How does a small helical protein grip a surface where greasy side chains, bare glycine backbone and charged groups lie side by side? Each polar group it buries must be compensated for the water it loses, and each nonpolar patch needs a partner of matching shape. That is the problem posed by this target, a glycosyl transferase family 28 C-terminal domain-containing protein from Pseudomonadota.

Target sequence: MIFVAVGTQFPFDRMIEIIDQWAFERGVSDVVAQVGPSNFKSRAIKTYAYIDPLEFASFQRQAALLIGHAGMGTIIGALEMAKPLVIMPRLARFGEHRNDHQLATTQRFSNKPGIYVAKDKAEMFDLLDRRDELTGSGRDVSATATPQLLQALKDFIAKN

The starting design, a 76-residue minibinder: SEKEDAILWQFAKVMLDKIDDFRSENPGGDLDEMKEKVYEEVKKKYKKSGLLTPKIEKKMKKLKDKVFELVKDIWN

Backbone model:
């Protein structure tokens, strides 16, 4: 199962349409997507505007692959689940964000275990066609500050 | 509870996304003002969805401060 999330604030229809077209052309049926406040009509993938927190966590645990925008919360969530994550950056030229700061985020994480970057349709199709080769980060994500942030948040919530 | 932990974890992840967006749009802005704006926007969504109980709100207030503390340490 592939789980796609763009959050609930802004649609990311460029990414959703690419994934839907791939699923349709390849005959893949087990794709679930949180698409936010979008009017997109899918051909192959199952879409939700909103998913409650327990169901969201359940989809993440069931997924063999996560796909999302290049946001820090998305990345932290995939690392917490130790799942492979494909990220696509939101771009200002498509009206997806006010600036291109998500491109910088993709560069920060492009060499990290378990994080894969698709900047366009061709790269997304290539990664999805090879989805069985993509691996998660494991529990030991190297010398970045991101593992410290993840562990501190987990500890704080557990001890709340 | 498992449900409360899932709500708080999702809240933390949404906060992280929003902080990154706000910071990129407001370079040099006051981080403490940004924290409160982001918190109120995210809290408003949880209130509309019916997930905001007094117990959850108390925990979210503490977690908001923790998220910003960690972001300040890491993004410096």
């Amino acid at each position: 199962m592939i789980f796609v999330a763009v959050g609930t604030q802004f649609p990311f229809d460029r990414m959703i349409e690419i994934i839907d077209q791939w699923a349709f052309e390849r005959g893949v049926s087990d794709v679930v997507a949180q698409v936010g406040p979008s009017n997109f009509k899918s051909r192959a993938i199952k879409t939700y505007a909103y998913i409650d927190p327990l169901e969201f966590a359940s989809f993440q645990r069931q997924a063999a692959l996560l796909i999302g925008h290049a946001g820090m919360g998305t990345i932290i969530g995939a690392l917490e689940m130790a799942k492979p994550l494909v990220i696509m950056p939101r771009l200002a030229r498509f009206g997806e964000h006010r600036n291109d700061h998500q491109l910088a985020t993709t560069q920060r994480f492009s060499n990290k275990p378990g994080i894969y970057v698709a900047k366009d349709k061709a790269e997304m199709f290539d990664l999805l066609d090879r989805r069985d080769e993509l691996t998660g980060s494991g529990r030991d994500v190297s010398a970045t500050a991101t593992p410290q942030l993840l562990q501190a948040l987990k500890d704080f919530i557990a001890k709340n | 509870s498992e449900k409360e932990d899932a709500i708080l974890w999702q809240f933390a992840k949404v906060m992280l996304d929003k902080i990154d967006d706000f910071r990129s749009e407001n370079p040099g802005g006051d981080l403490d003002e940004m924290k409160e704006k982001v918190y109120e926007e995210v809290k408003k969504k949880y209130k509309k969805s019916g997930l905001l109980t007094p117990k959850i709100e108390k925990k979210m207030k503490k977690l908001k401060d923790k998220v910003f503390e960690l972001v300040k340490d890491i993004w410096n």

All structures and outcomes here are computed predictions, plausible but untested by experiment. The binder meets the target mainly through its first and third helices. Each mutant makes one substitution in the current lead, meaning the best design so far.

The first mutant puts tyrosine in place of Lys59, a residue of the binder's third helix that rests against the target's Asn160. Predicted affinity is maintained, and the starting design stays the current lead. Tyrosine keeps that contact and adds a hydrogen bond to the backbone of the same asparagine. A bond at the very end of the target chain may be too exposed to be worth much.

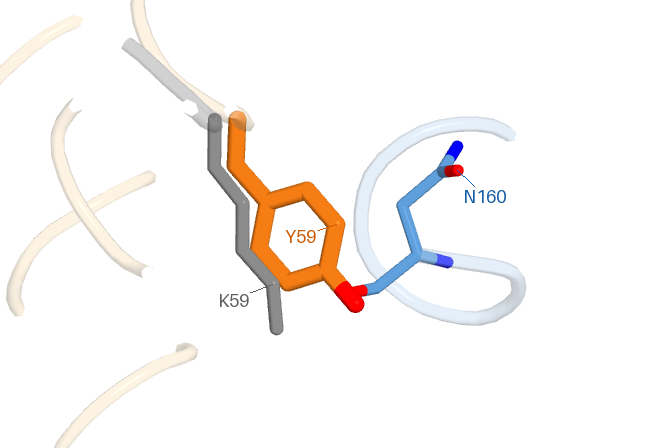
Tyrosine in place of Lys59 beside target Asn160, with the old side chain gray, the new one orange and target residues blue. Dashes in these pictures mark polar contacts in a single prediction; the description keeps to bonds found in a majority of the models.

Next comes glutamate in place of Ile7, which sits in the first helix against the target's Pro53. For this binder, modelled association is disfavored relative to the current lead, so isoleucine stays. Glutamate finds no lasting partner, and binder Ser24 loses a backbone hydrogen bond to target Asn99. The nonpolar proline ring probably prefers a hydrocarbon neighbor to a charge.

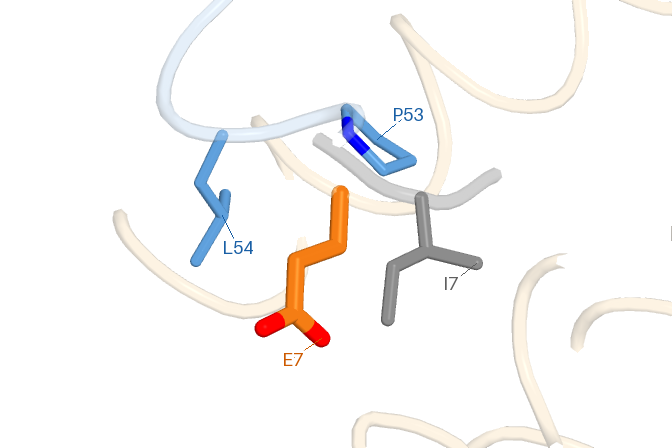
Glutamate in place of Ile7, with target Pro53 and Leu54.

In the second helix, arginine goes in place of Lys45, which only grazes the target's Thr8 and Gln9. Predicted binding moves in neither direction, and the substitution is set aside. Arginine forms a hydrogen bond to target Thr8, but at the rim of the interface this may simply replace a bond to water.

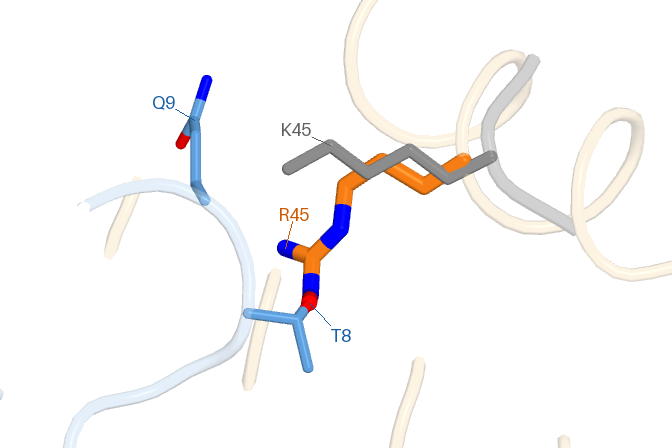
Arginine in place of Lys45, with target Thr8 and Gln9.

Leucine in place of Lys66 changes a third-helix residue that lies against the target's Phe156. Set against the current lead, the mutant is computed to be better, and it takes over. Leucine touches target Ala152 as well as Phe156. Elsewhere, binder Lys13 and Leu16 gain contacts along the target helix running through Met72 and Gly77, while binder Leu70 leaves target Leu153. The likely benefit is that leucine covers a nonpolar patch without bringing a charge close to it.

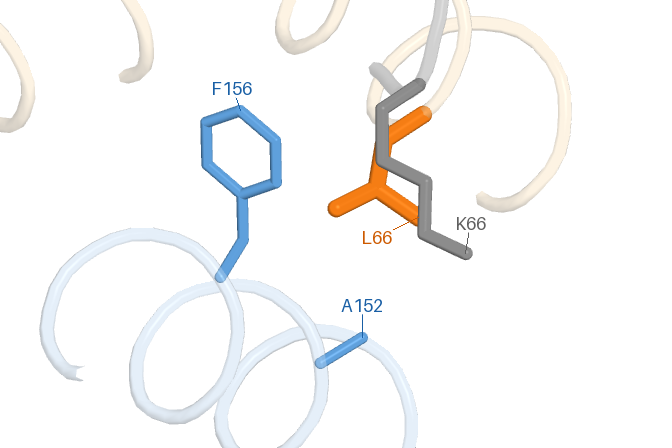
Leucine in place of Lys66, with target Ala152 and Phe156.

One helical turn along, methionine goes in place of Leu70, which contacts the target's Leu149 and Ala152. The variant's expected affinity is unchanged, so leucine remains. Methionine keeps both partners and also reaches target Gln148. Either side chain seems able to cover this patch, and methionine's flexibility may offset its extra reach.

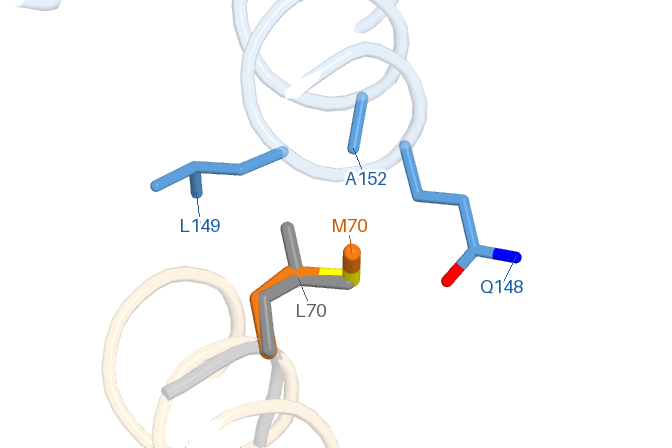
Methionine in place of Leu70, with target Gln148, Leu149 and Ala152.

Near the end of the third helix, glutamate goes in place of Ile74, which touches the target's Leu149 and hydrogen-bonds through its backbone to target Arg108. Modelled association is on par with the current lead, which is retained. Glutamate exchanges those contacts for a salt bridge to the same arginine, apparently an even trade of packing for charge pairing.

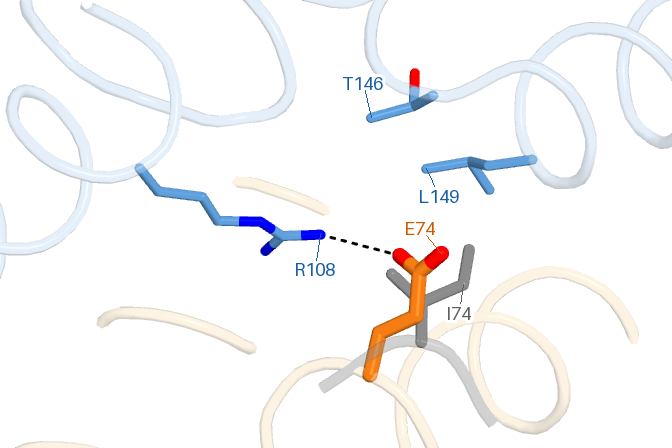
Glutamate in place of Ile74, with target Arg108, Thr146 and Leu149.

The next mutant has tyrosine in place of Lys13. In the middle of the first helix, this lysine hydrogen-bonds to the target's Gln60 and lies across its Gly73 and Gly77. Predicted binding moves upward, and Tyr13 joins Leu66 in the current lead. Tyrosine keeps the glycine contacts, though it lacks the hydrogen bond in this model. Glycines leave a helix surface open, and a flat ring plausibly covers it better than a flexible, charged chain. Third-helix contacts also shift, with binder Lys59 moving from target Asn160 to Phe156 and binder Leu66 reaching target Leu153.

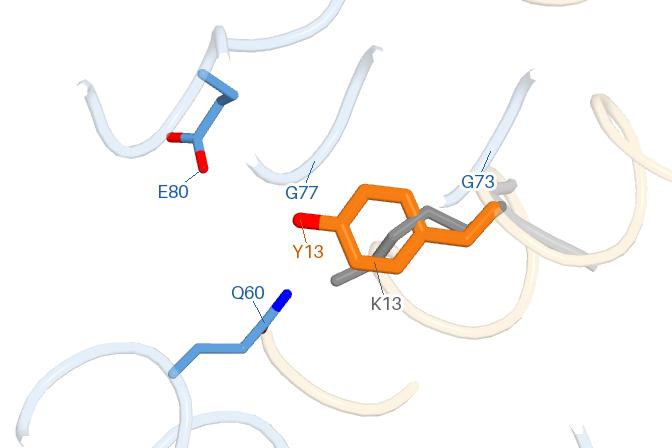
Tyrosine in place of Lys13, with target Gln60, Gly73, Gly77 and Glu80.

Glutamate in place of Asp20 lengthens a first-helix side chain that leans on the target's Met72. The mutant is computed to be equivalent to the current lead and is not kept. Glutamate hydrogen-bonds to the target's Met72 backbone and Thr105, and also touches its His101. The cost of stripping water from a carboxylate and ordering a longer chain may cancel these gains.

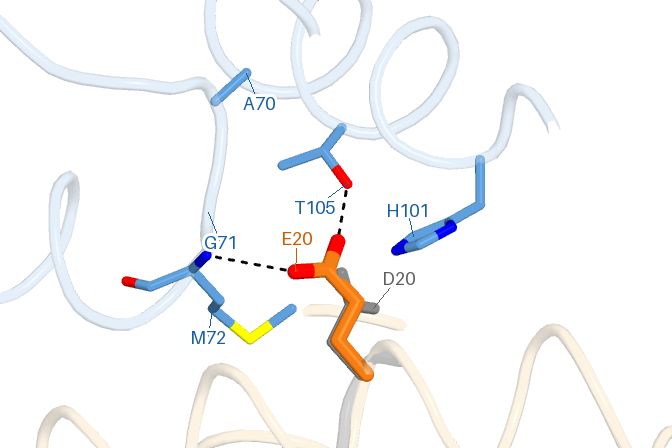
Glutamate in place of Asp20, with target residues including Met72, His101 and Thr105.

Isoleucine in place of Val67 adds a carbon to a third-helix residue that just brushes the target's Leu153. Predicted affinity holds level, so valine stays. Isoleucine settles against that leucine, and binder Gln10 and Tyr13 gain contacts, but others disappear, including the salt bridge from binder Glu25 to target Arg98. Filling this small gap seems to redistribute contacts without improving the overall fit.

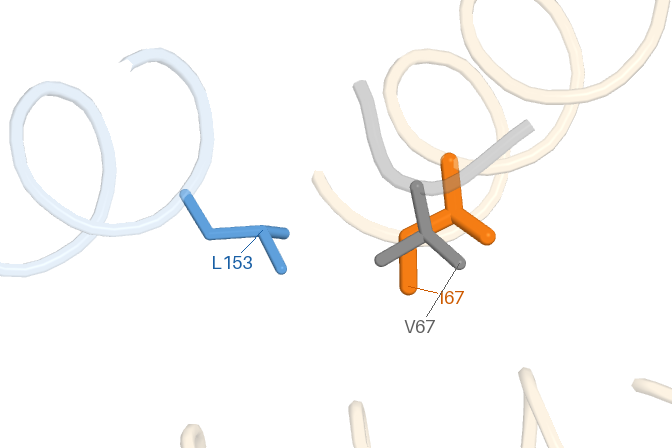
Isoleucine in place of Val67, with target Leu153.

At the far end of the first helix, aspartate goes in place of Glu25, the salt-bridge partner of the target's Arg98. For this binder, association is expected to match the current lead, which stands. The shorter acid hydrogen-bonds to target Asn99 instead, while binder Ser24 loses a bond to that residue. The salt bridge appears dispensable, perhaps because water screens it.

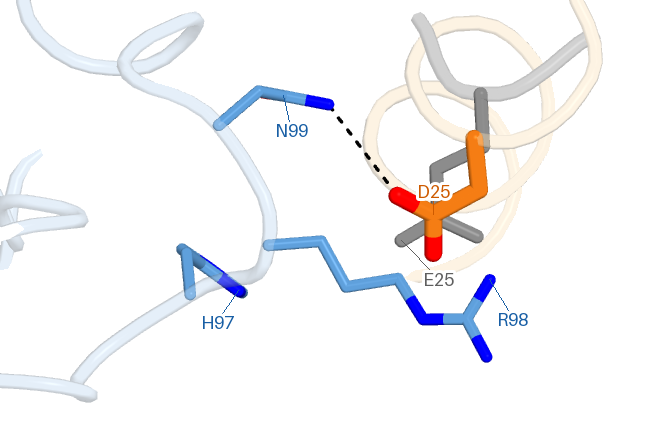
Aspartate in place of Glu25, with target His97, Arg98 and Asn99.

Phenylalanine in place of Tyr46 removes a hydroxyl from a second-helix residue that has no persistent contact with the target. The predicted direction for binding is upward, and Phe46 is carried forward. It makes no stable target contact either, so its own contacts do not explain the gain. Elsewhere, binder Gln10 and Tyr13 now touch target Phe56 and Tyr13 hydrogen-bonds to target Gln60, while binder Leu66 slips off target Leu153. Altered packing within the binder may seat the first helix better, but that is conjecture.

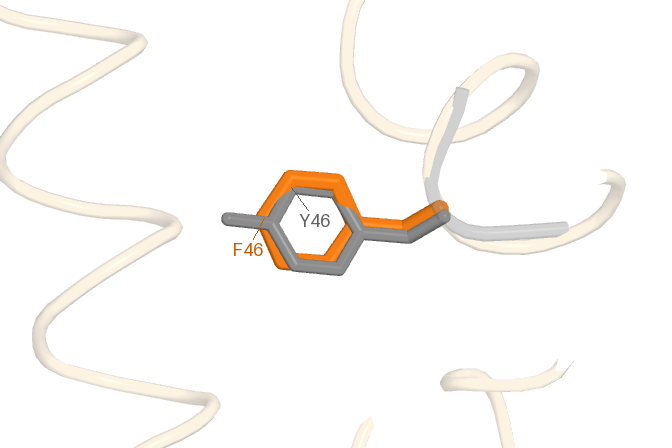
Phenylalanine in place of Tyr46, with no target residue near enough to draw.

Aspartate in place of Ser49 adds a charge at another second-helix position with no regular partner on the target. The computed comparison with the current lead is a tie, and serine is retained. Aspartate only skims the target's Tyr50 and probably remains mostly in water.

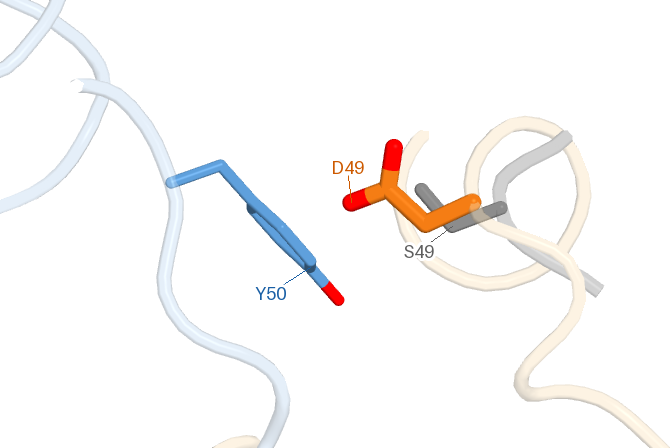
Aspartate in place of Ser49, with target Tyr50.

Early in the first helix, glycine goes in place of Asp5, which rests on the target's Ile157. The variant's modelled affinity is maintained, and the current lead is unchanged. Glycine all but loses that contact, while binder Asp20 gains a hydrogen bond to target Thr105. The Asp5 side chain likely contributes little, since binder Leu8, Trp9 and Leu63 also cover that isoleucine.

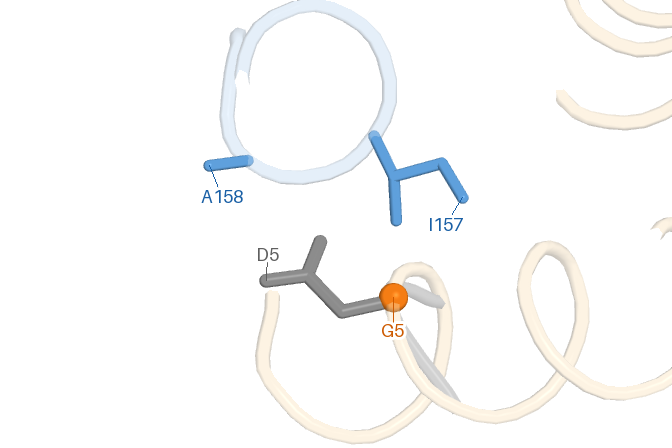
Glycine in place of Asp5, with target Ile157 and Ala158.

Tryptophan in place of Glu2 alters the start of the first helix, where glutamate lies against the target's Leu54 and forms a salt bridge with its Arg61. Predicted association is strongly disfavored relative to the current lead, so glutamate stays. Tryptophan holds neither partner. Binder Ala6 and Ile7 come off target Pro53, Ile7 moves to target Leu54, and binder Tyr13 loses target Phe56. The helix appears to shift, whether from the lost charge pair, the bulky ring or both.

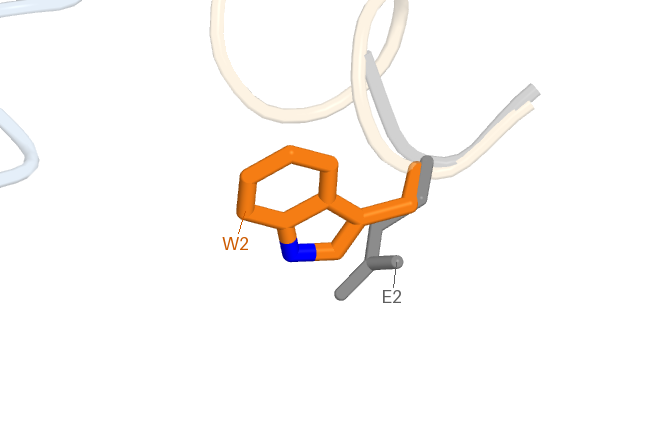
Tryptophan in place of Glu2, with the old binder overlaid on the new pose and no target residue near enough to draw.

Arginine in place of Lys45 is now tried in the updated lead, where this lysine has no consistent target contact. Predicted binding shows no clear movement, and the mutant is set aside. This time arginine hydrogen-bonds to the target's Gln9, which suggests a mobile side chain with no strongly preferred partner.

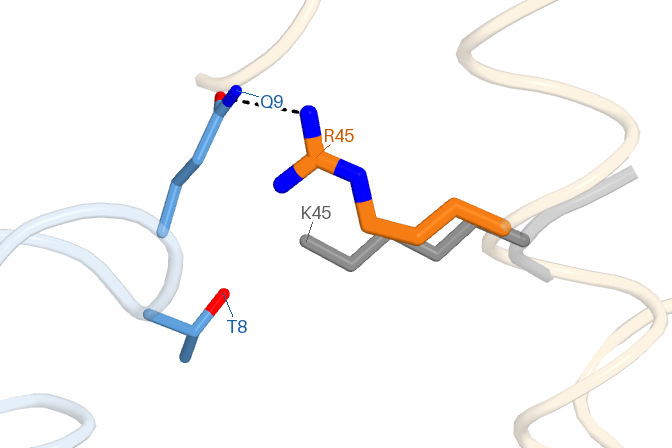
Arginine in place of Lys45, near target Thr8 and Gln9.

Glutamate in place of Lys45 reverses the charge of the same unengaged residue. Against the current lead, it is computed to be equivalent, so lysine remains. Glutamate also hydrogen-bonds to target Gln9, whose amide can both donate and accept. Since either charge fares alike, this position probably has little influence on the interface.

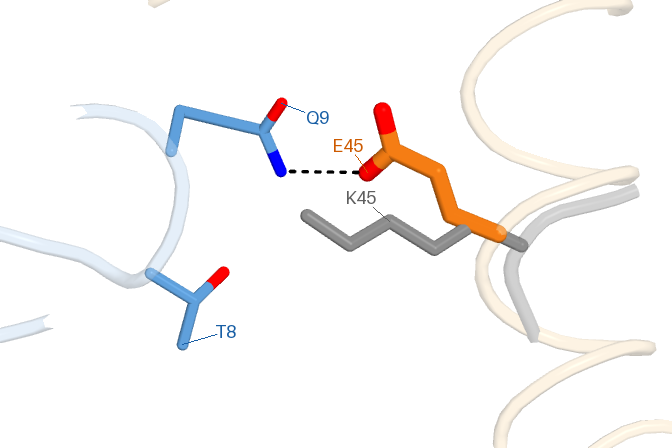
Glutamate in place of Lys45, with target Thr8 and Gln9.

Isoleucine in place of Tyr13 replaces the ring that now lies on the target's Phe56, Gly73 and Gly77 and hydrogen-bonds to its Gln60. Predicted affinity decreases, and tyrosine is kept. Of those partners isoleucine retains only Gly73, while binder Leu70 and Ile74 lose touch with target Ile76 and Phe109, respectively. Being nonpolar is apparently not enough here, as a short, branched side chain lacks tyrosine's reach, flat face and hydroxyl.

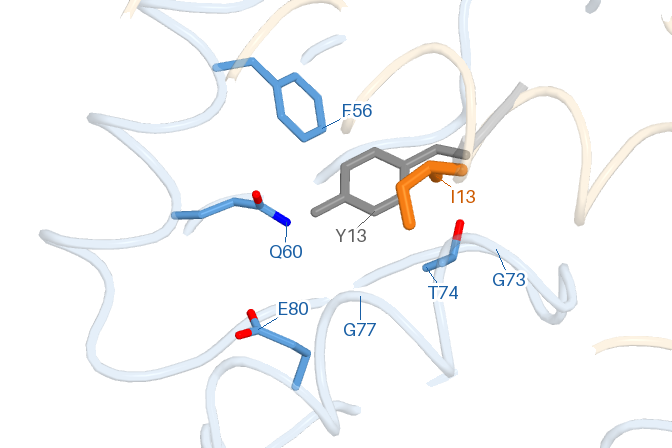
Isoleucine in place of Tyr13, with target residues including Phe56, Gln60, Gly73 and Gly77.

The best design overall carries leucine in place of Lys66, tyrosine in place of Lys13 and phenylalanine in place of Tyr46. It is predicted to bind far better than the starting design, and its interface is modelled with confidence.

Final sequence: SEKEDAILWQFAYVMLDKIDDFRSENPGGDLDEMKEKVYEEVKKKFKKSGLLTPKIEKKMKKLKDLVFELVKDIWN

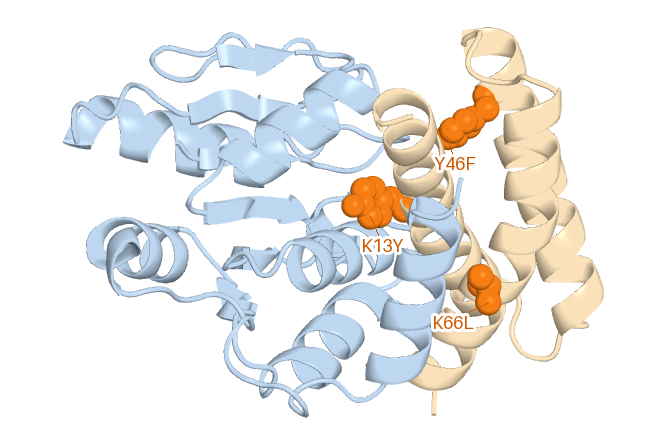
The final complex, with the target pale blue, the binder pale orange and the substituted side chains as orange spheres.

The predictions favor a binder that covers the target's nonpolar helix, from Leu149 to Ile157, with hydrophobic side chains: Leu8, Trp9, Leu63, leucine rather than lysine at 66, and leucine or methionine at 70. Over the target's Gly73 and Gly77, they favor tyrosine at binder position 13 above lysine or isoleucine. Away from direct contact, they prefer phenylalanine to tyrosine at binder position 46. Binder Asp17, Asp21 and Ser24 supply hydrogen bonds around the target's His69, His97, Asn99 and His101, though their importance, like that of Leu8, Trp9 and Leu63, is inferred from contacts alone.

At the start of the first helix, the models favor keeping Glu2 paired with target Arg61 and Ile7 against target Pro53. The substitutions to avoid there are glutamate at 7 and, above all, tryptophan at 2. New polar contacts from binder positions 20, 25, 45, 59 and 74 are tolerated but bring no clear predicted gain, so on this surface a well-matched shape appears to count for more than an added hydrogen bond.